Minibinder substitutions against a Colletotrichum BTB domain-containing protein

Target, a BTB domain-containing protein from the Colletotrichum graminicola species complex: METPTSIVSRFGGNDHALIESGLLADYEVECDGKTWRLHKVILCSRSSFFKKLILDYPSQVKTGNHVAILDFNAQQMGLVISYIYAGNIQFNCMVQKGERLQTAIQLLILDAYFDVDNLYEDVNNHLYDYMIPQILISARLGDLSVDLKDWVAAGRLVYSGFSKARDKIKEDFLKITFDFPDLRKQILKSPEFKELCLKYRDFSSDSMLKLLKDGIIVPQ

Starting minibinder, 67 residues: RKWDKKRVFKVFRRANPETQLLLFEFFIYRYEHNNGNGELDIEITEEEFEEGEEEFERIEEEVEEEE

Computed backbone of the complex, before any changes:
Amino acid sequence: METPTSIVSRFGGNDHALIESGLLADYEVECDGKTWRLHKVILCSRSSFFKKLILDYPSQVKTGNHVAILDFNAQQMGLVISYIYAGNIQFNCMVQKGERLQTAIQLLILDAYFDVDNLYEDVNNHLYDYMIPQILISARLGDLSVDLKDWVAAGRLVYSGFSKARDKIKEDFLKITFDFPDLRKQILKSPEFKELCLKYRDFSSDSMLKLLKDGIIVPQ
Amino acid sequence: RKWDKKRVFKVFRRANPETQLLLFEFFIYRYEHNNGNGELDIEITEEEFEEGEEEFERIEEEVEEEE
Repeated sequence: METPTSIVSRFGGNDHALIESGLLADYEVECDGKTWRLHKVILCSRSSFFKKLILDYPSQVKTGNHVAILDFNAQQMGLVISYIYAGNIQFNCMVQKGERLQTAIQLLILDAYFDVDNLYEDVNNHLYDYMIPQILISARLGDLSVDLKDWVAAGRLVYSGFSKARDKIKEDFLKITFDFPDLRKQILKSPEFKELCLKYRDFSSDSMLKLLKDGIIVPQ
Repeated sequence: RKWDKKRVFKVFRRANPETQLLLFEFFIYRYEHNNGNGELDIEITEEEFEEGEEEFERIEEEVEEEE
């Protein structure tokens, strides 16, 4: 069995271990009933959101050392915290095969909020260097059932969010959906595509517009 | 018959969700049939194709009356 060749962590494992131990923690993040004991120096140095919150608005923190995050759940918050501390996707994206695409989309949505150094670029590089090529192999072999469930879950994240995904993330999701002919063919035939279109009018409209603009459907 | 892309999209947006799916299948099938490349490989019945065409034209007339 081949051991995974890891993407080298920017910060090694030492910073990430501080999440569990809480050693020298001086800040507290609460989200969805869960609390993390964290480190201002790490948060401020790696996230513009936390830098602004901790350094520019200290009076908004209840005890000066606490924040409640209301727009996400504990799983999402855990993903972004893990990335802030590890500096690569490998630590916070060690996920089951059927969750790869939805986890990538979650990280993009989280980055739009938390503005984490290198996160968007790292997710895109991992997506196009590793995830898409593996999905395309599965498409060519006619074995996409797990990947289609992952894809529709990602679509729900993009189109159902409270704050709505930004146009850039919608554009990225539509590119993943339609820019690769072998994958596009399987998605368009799938019950997952029909389900997403019926549930989210914006997805249906965005999909038709993309297919028309790219010349995949020509009206004649 | 020829429709421009803006008209197709304007008509499509007006349709309810079930009709939007019918229109997807209609336009995808038309594209595959006319170009013959088999890229999308969508199968619909002749009745579904005719229904798609009729629904598109019906909604297109509604759009024109509003303009």

The site lay near the end of the target sequence, across the helices between Pro181 and Lys213 and the tail running to Gln220. The binder covered it with helices 1 and 2 and neighboring loops. All structures and binding changes described here were computed, and none was observed experimentally.

Round 1. p.Arg13Leu / the target: no effect predicted. In binder helix 1, Arg13 had hydrogen-bonded to target Arg201 through its backbone, whereas leucine only grazed Arg201 and Ser205. Binder Phe9 picked up target Leu212. The arginine side chain appeared dispensable, but the starting sequence remained the working design.

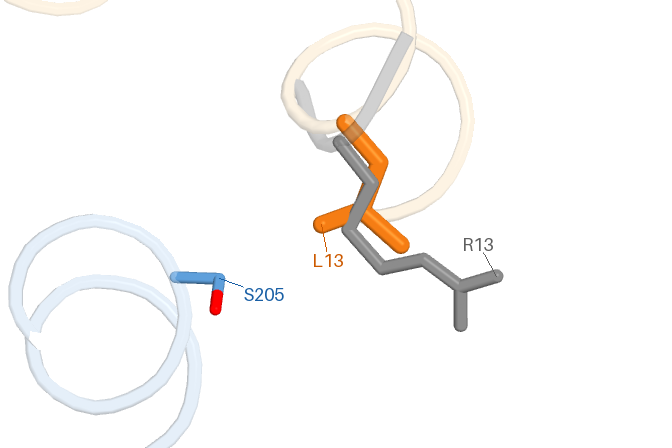
p.Arg13Leu near target Ser205, with the old side chain gray, the new one orange and target residues blue, as in all close-ups. Each close-up shows one of several predicted models, with close polar atoms joined by dashes; the discussion ignores those that don't recur across predictions.

Round 2. Computationally, the binder carrying p.Ala15Lys bound far less favorably than the working design. This loop position kept its backbone hydrogen bond to target Arg201. Some packing was gained elsewhere, but binder Lys5, Val8 and Phe12 lost contact with target Pro219, Leu212 and Ser204, respectively. The long, charged side chain may have shifted helix 1, although its own contacts did not explain the loss. Ala15 stayed.

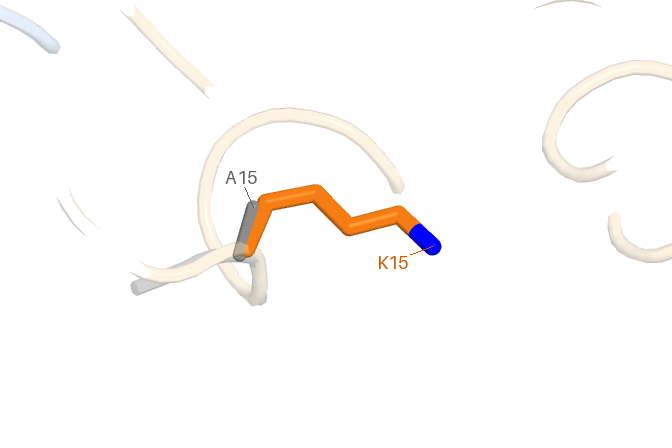
p.Ala15Lys, with no target residue close enough to be drawn.

Round 3. Following p.Trp3Tyr, the binder was predicted to bind more strongly. In the binder's opening loop, tryptophan had skimmed target Pro219, and tyrosine skimmed Val218. Binder Lys5 moved from Pro219 to Val218 and Phe9 reached target Leu212, while Val8 and Arg30 lost contacts with the target's tail. These mixed changes gave no clear reason for the gain. Tyr3 entered the working design.

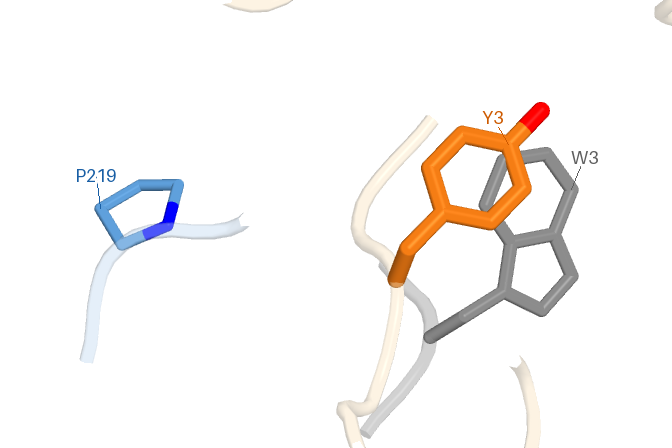
p.Trp3Tyr beside target Pro219.

Round 4. Entry note: the p.Glu25Tyr + p.Leu40Ile variant was predicted to bind more tightly than the working design. In binder helix 2, Glu25 had formed a salt bridge with target Lys194; tyrosine instead packed against that lysine and hydrogen-bonded to the backbone of Leu188. In the binder's loop, Leu40 had rested on target Lys185 and Leu188, while isoleucine only brushed Lys185, and binder Ile42 now met Leu188. An aromatic ring can lie well along a lysine's hydrocarbon stem, but neither substitution could be credited alone. Both were carried forward.

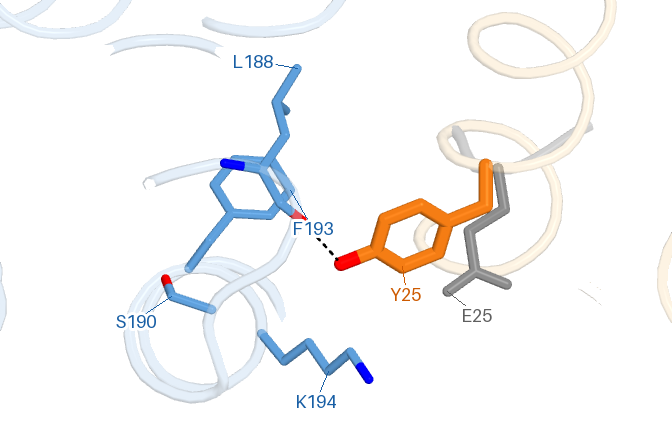
p.Glu25Tyr among target Leu188, Ser190, Phe193 and Lys194.

Round 5. p.Arg13Leu / the target, now on the updated working design: no predicted change. As before, the backbone hydrogen bond to target Arg201 gave way to faint contact with Arg201 and Ser205. The repeat suggested that little depended on this bond, and Arg13 was retained.

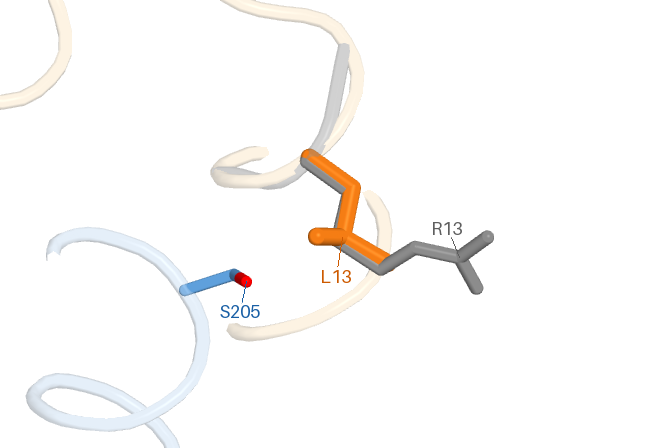
p.Arg13Leu next to target Ser205.

Round 6. In the computation, the binder carrying p.Phe9Ser bound much more weakly than the working design. From binder helix 1, Phe9 had covered target Ser205, Met208, Leu209 and Leu212. Serine scarcely reached the two leucines. A small polar side chain probably left this largely hydrophobic patch uncovered, so Phe9 was kept.

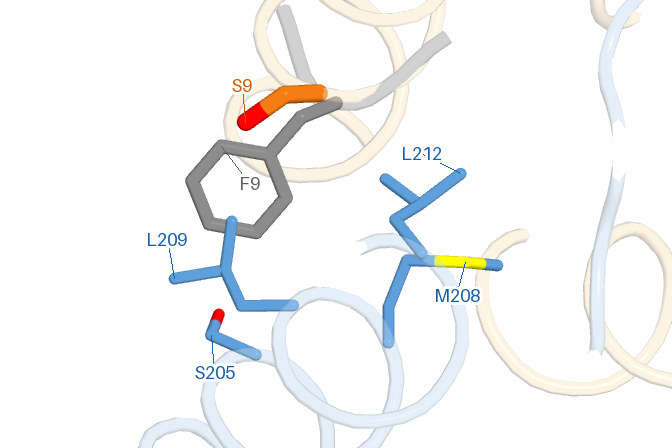
p.Phe9Ser facing target Ser205, Met208, Leu209 and Leu212.

Round 7. With p.Phe24Ile, predicted binding became stronger. In binder helix 2, Phe24 had contacted target Phe193, Cys197, Ser204, Ser207, Met208 and Leu211; isoleucine retained only Phe193. Around it, binder Leu21 gained target Phe193, Phe27 moved from Ile217 to Met208, and Val8 reached Pro219, though Val8 and Phe9 left Leu212. The bulky ring may have crowded the site, with an aliphatic side chain letting its neighbors settle better. Ile24 joined the working design.

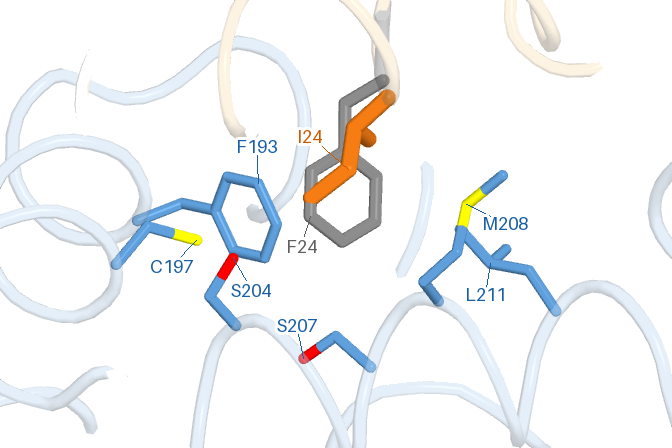
p.Phe24Ile among target Phe193, Cys197, Ser204, Ser207, Met208 and Leu211.

Round 8. The p.Leu21Tyr variant was modelled as binding less tightly than the working design. Leu21, in binder helix 2, had nestled against target Phe193, Lys194, Cys197 and Leu198, and tyrosine lost Leu198. Binder Tyr25 shifted its packing from target Lys194 to Leu188, and the backbone hydrogen bond from binder Ile40 to target Lys189 disappeared. The larger, rigid ring probably fitted this spot poorly. Leu21 remained.

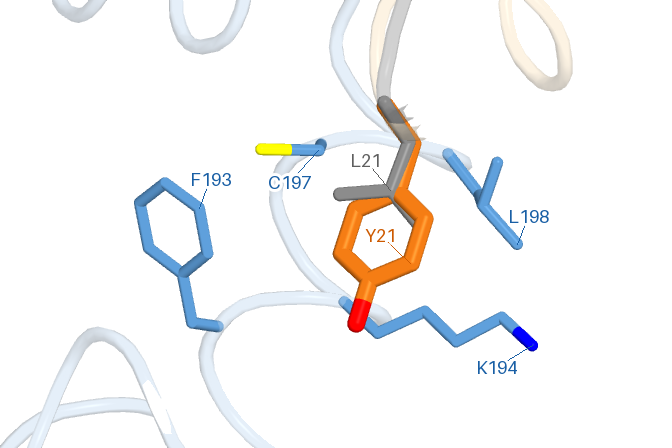
p.Leu21Tyr against target Phe193, Lys194, Cys197 and Leu198.

Round 9. p.Asp4Asn / the target: neutral in the prediction. Both residues, in the binder's opening loop, made only glancing contact with target Pro219. The negative charge seemed unimportant at this edge, and Asp4 was left in place.

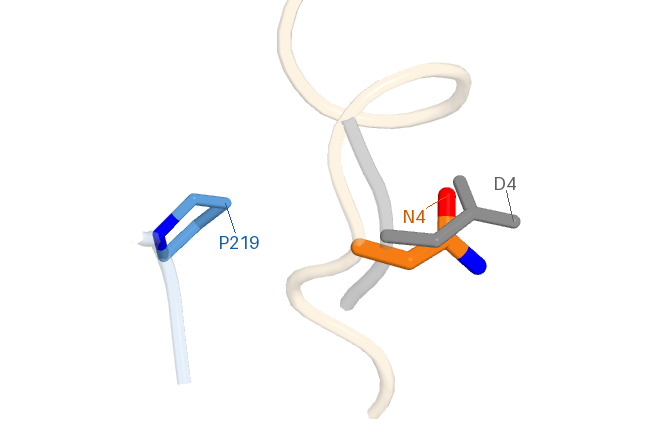
p.Asp4Asn near target Pro219.

Round 10. Computationally, the binder carrying p.Lys5Arg bound comparably to the working design. Lys5, in binder helix 1, had hydrogen-bonded to the backbone of target Leu212 and packed against Leu212 and Pro219. Arginine kept only the Pro219 contact, suggesting that the hydrogen bond was not essential. Lys5 stayed.

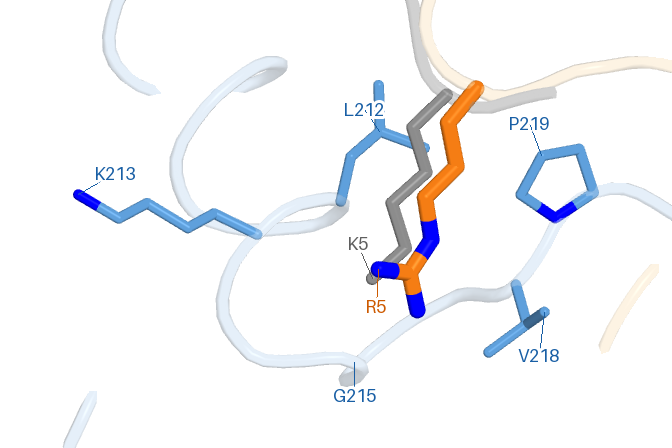
p.Lys5Arg beside target Leu212, Lys213, Gly215, Val218 and Pro219.

Round 11. After p.Glu18Gln, the binder was expected to bind about as strongly as before. Either side chain lay against target Leu198 from binder helix 2. The two are similar in shape, so the contact presumably needed no charge. Glu18 was kept.

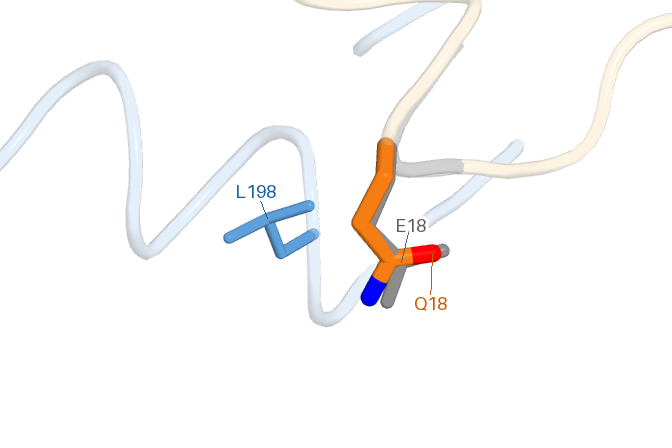
p.Glu18Gln against target Leu198.

Round 12. Entry note: the p.Glu39Phe variant had about the same predicted affinity as the working design. This binder loop residue exchanged its salt bridge with target Arg184 for packing on Pro181 and Lys185 and a backbone hydrogen bond to Lys185. The exchange may have been even, or neither arrangement contributed much. Glu39 remained.

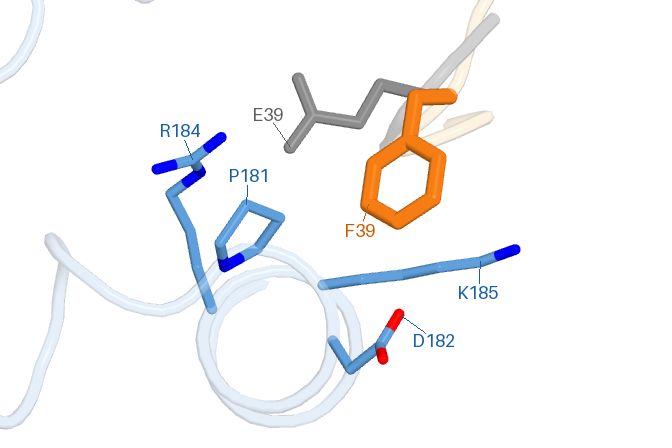
p.Glu39Phe near target Pro181, Asp182, Arg184 and Lys185.

Round 13. p.Gln20Glu / the target: strongly unfavorable in the prediction. Gln20, in binder helix 2, had hydrogen-bonded to target Ser204. Glutamate kept that bond and added packing and a salt bridge with Arg201. Binder Ile24 gained target Met208 and Val8 moved from Pro219 to Leu212, but Phe9 came away from Ser205 and Met208. The cost of partly burying a carboxylate, or the disturbance of Phe9, may have outweighed the new ion pair. Gln20 was retained.

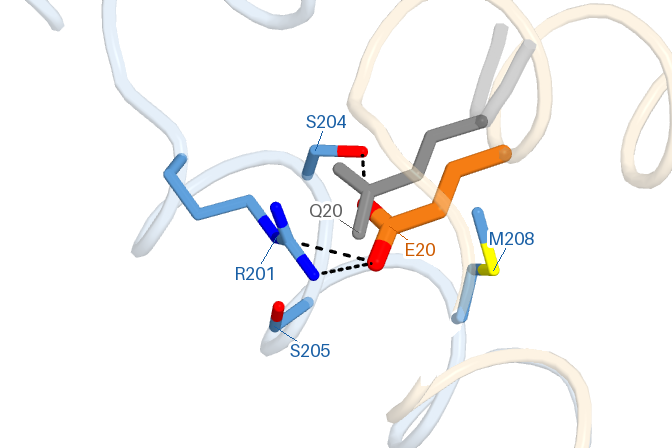
p.Gln20Glu among target Arg201, Ser204, Ser205 and Met208.

Round 14. Computationally, the binder carrying p.Pro17Arg bound on a par with the working design. Like the proline near the start of binder helix 2, arginine packed against target Leu198 and Arg201. It added hydrogen bonds to the backbones of Leu198 and Lys199, but brought a positive charge close to Arg201, and these effects possibly cancelled. Pro17 stayed.

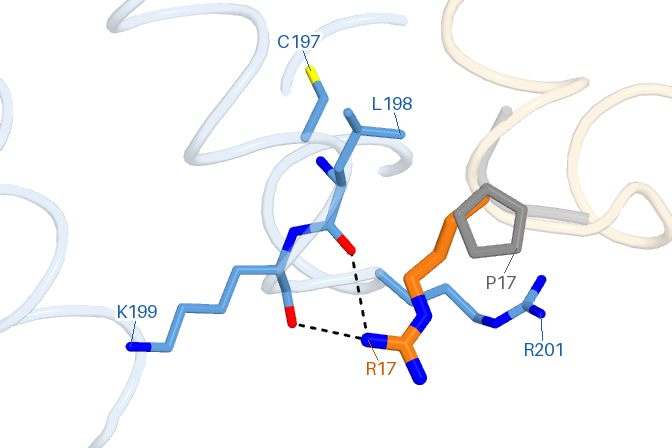
p.Pro17Arg beside target Cys197, Leu198, Lys199 and Arg201.

Round 15. Following p.Glu39Gln, predicted binding was essentially unchanged. The salt bridge to target Arg184 gave way to slight contact with Arg184 and Lys185, and binder Ile40 lost its backbone hydrogen bond to target Lys189. Taken with round 12, this suggested that the loop's salt bridge contributed little. The substitution was not adopted.

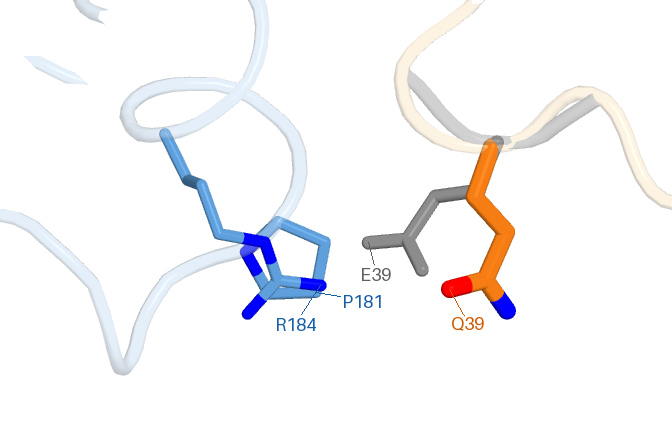
p.Glu39Gln near target Pro181 and Arg184.

Round 16. The p.Gln20Arg variant was predicted to bind about as tightly as the working design. Arginine preserved the hydrogen bond to target Ser204 and added bonds to Ser205 and the Arg201 backbone, despite the like charge of Arg201. Binder Phe9 gained target Leu212. Glutamine and arginine can both donate hydrogen bonds, whereas glutamate only accepts them, which may explain the contrast with round 13. Gln20 remained.

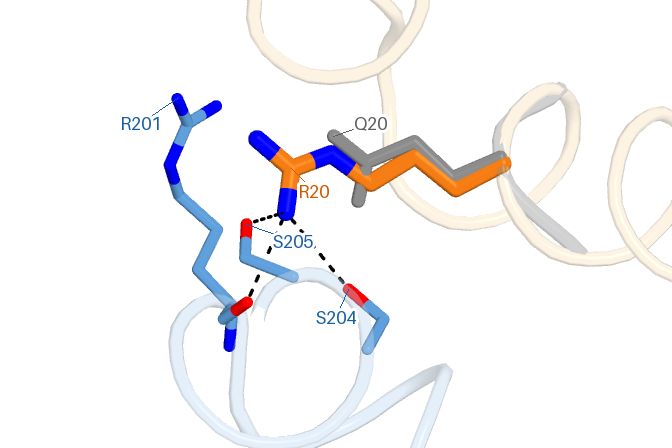
p.Gln20Arg among target Arg201, Ser204 and Ser205.

Round 17. p.Ile24Met / the target: no appreciable effect predicted. Methionine kept the contact with target Phe193 and extended to Met208 and Leu211. Binder Phe9 gained target Leu212, while Leu21 lost Phe193 and Ile40 lost its bond to Lys189. A flexible chain apparently fitted as well as isoleucine, consistent with the earlier ring being too bulky or rigid. Ile24 was kept.

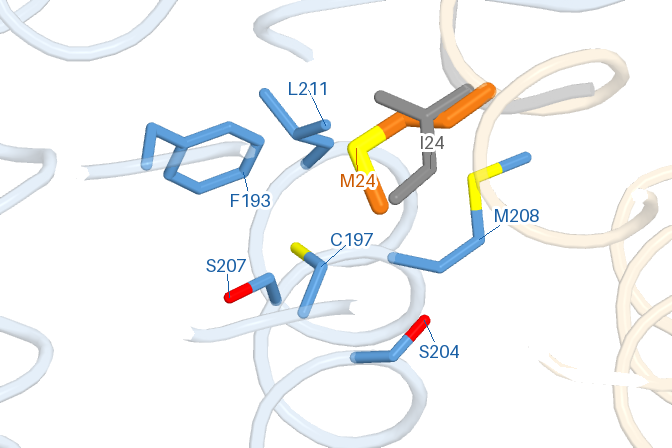
p.Ile24Met among target Phe193, Cys197, Ser204, Ser207, Met208 and Leu211.

Round 18. Computationally, the binder carrying p.Tyr25Phe bound much like the working design. Without the hydroxyl, the hydrogen bond to the target Leu188 backbone was lost, but the ring stayed on Lys194 and also met Phe193. Binder Ile40 again lost its bond to target Lys189. Ring packing seemed sufficient here. Tyr25 stayed.

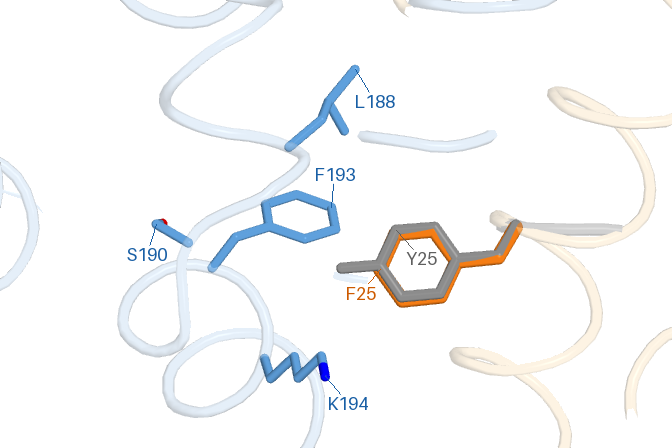
p.Tyr25Phe beside target Leu188, Ser190, Phe193 and Lys194.

The best design overall carried p.Trp3Tyr + p.Phe24Ile + p.Glu25Tyr + p.Leu40Ile. It was predicted to bind far better than the starting binder, with a confidently modelled interface.

Final sequence: RKYDKKRVFKVFRRANPETQLLLIYFFIYRYEHNNGNGEIDIEITEEEFEEGEEEFERIEEEVEEEE

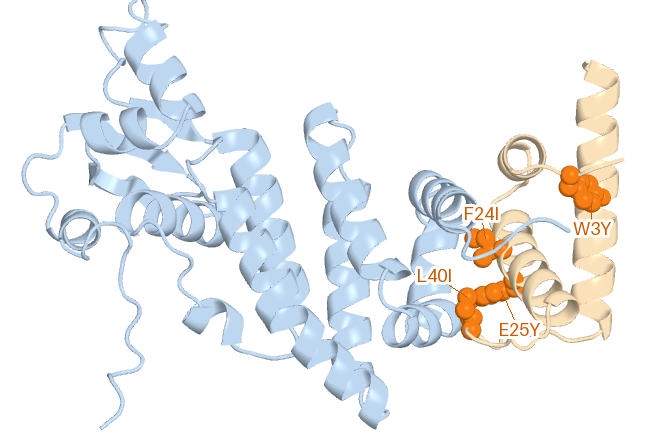
The final complex, with the target pale blue, the binder pale orange and the side chains that differ from the start as orange spheres.

For this target, the predictions favored well-fitted hydrophobic packing. They supported a large nonpolar residue at binder position 9 over target Met208 and Leu209, leucine at 21 between Phe193 and Leu198, and isoleucine or methionine at 24 against Phe193. Either tyrosine or phenylalanine served at 25 along target Lys194, although the ring's benefit was never separated from that of Ile40. Binder position 20 suited a hydrogen-bond donor facing target Ser204, position 15 did better with alanine than lysine, and position 3 did better with tyrosine than tryptophan. Binder Phe12, Phe27, Ile28 and Tyr31 completed the modelled packing but were not varied.

The predictions argued against serine at binder position 9, lysine at 15, glutamate at 20, and the aromatic rings tried at 21 and 24. Positions 4, 5, 13, 17, 18 and 39 tolerated the substitutions tested. Extra contacts or a new salt bridge were not in themselves enough to improve predicted binding.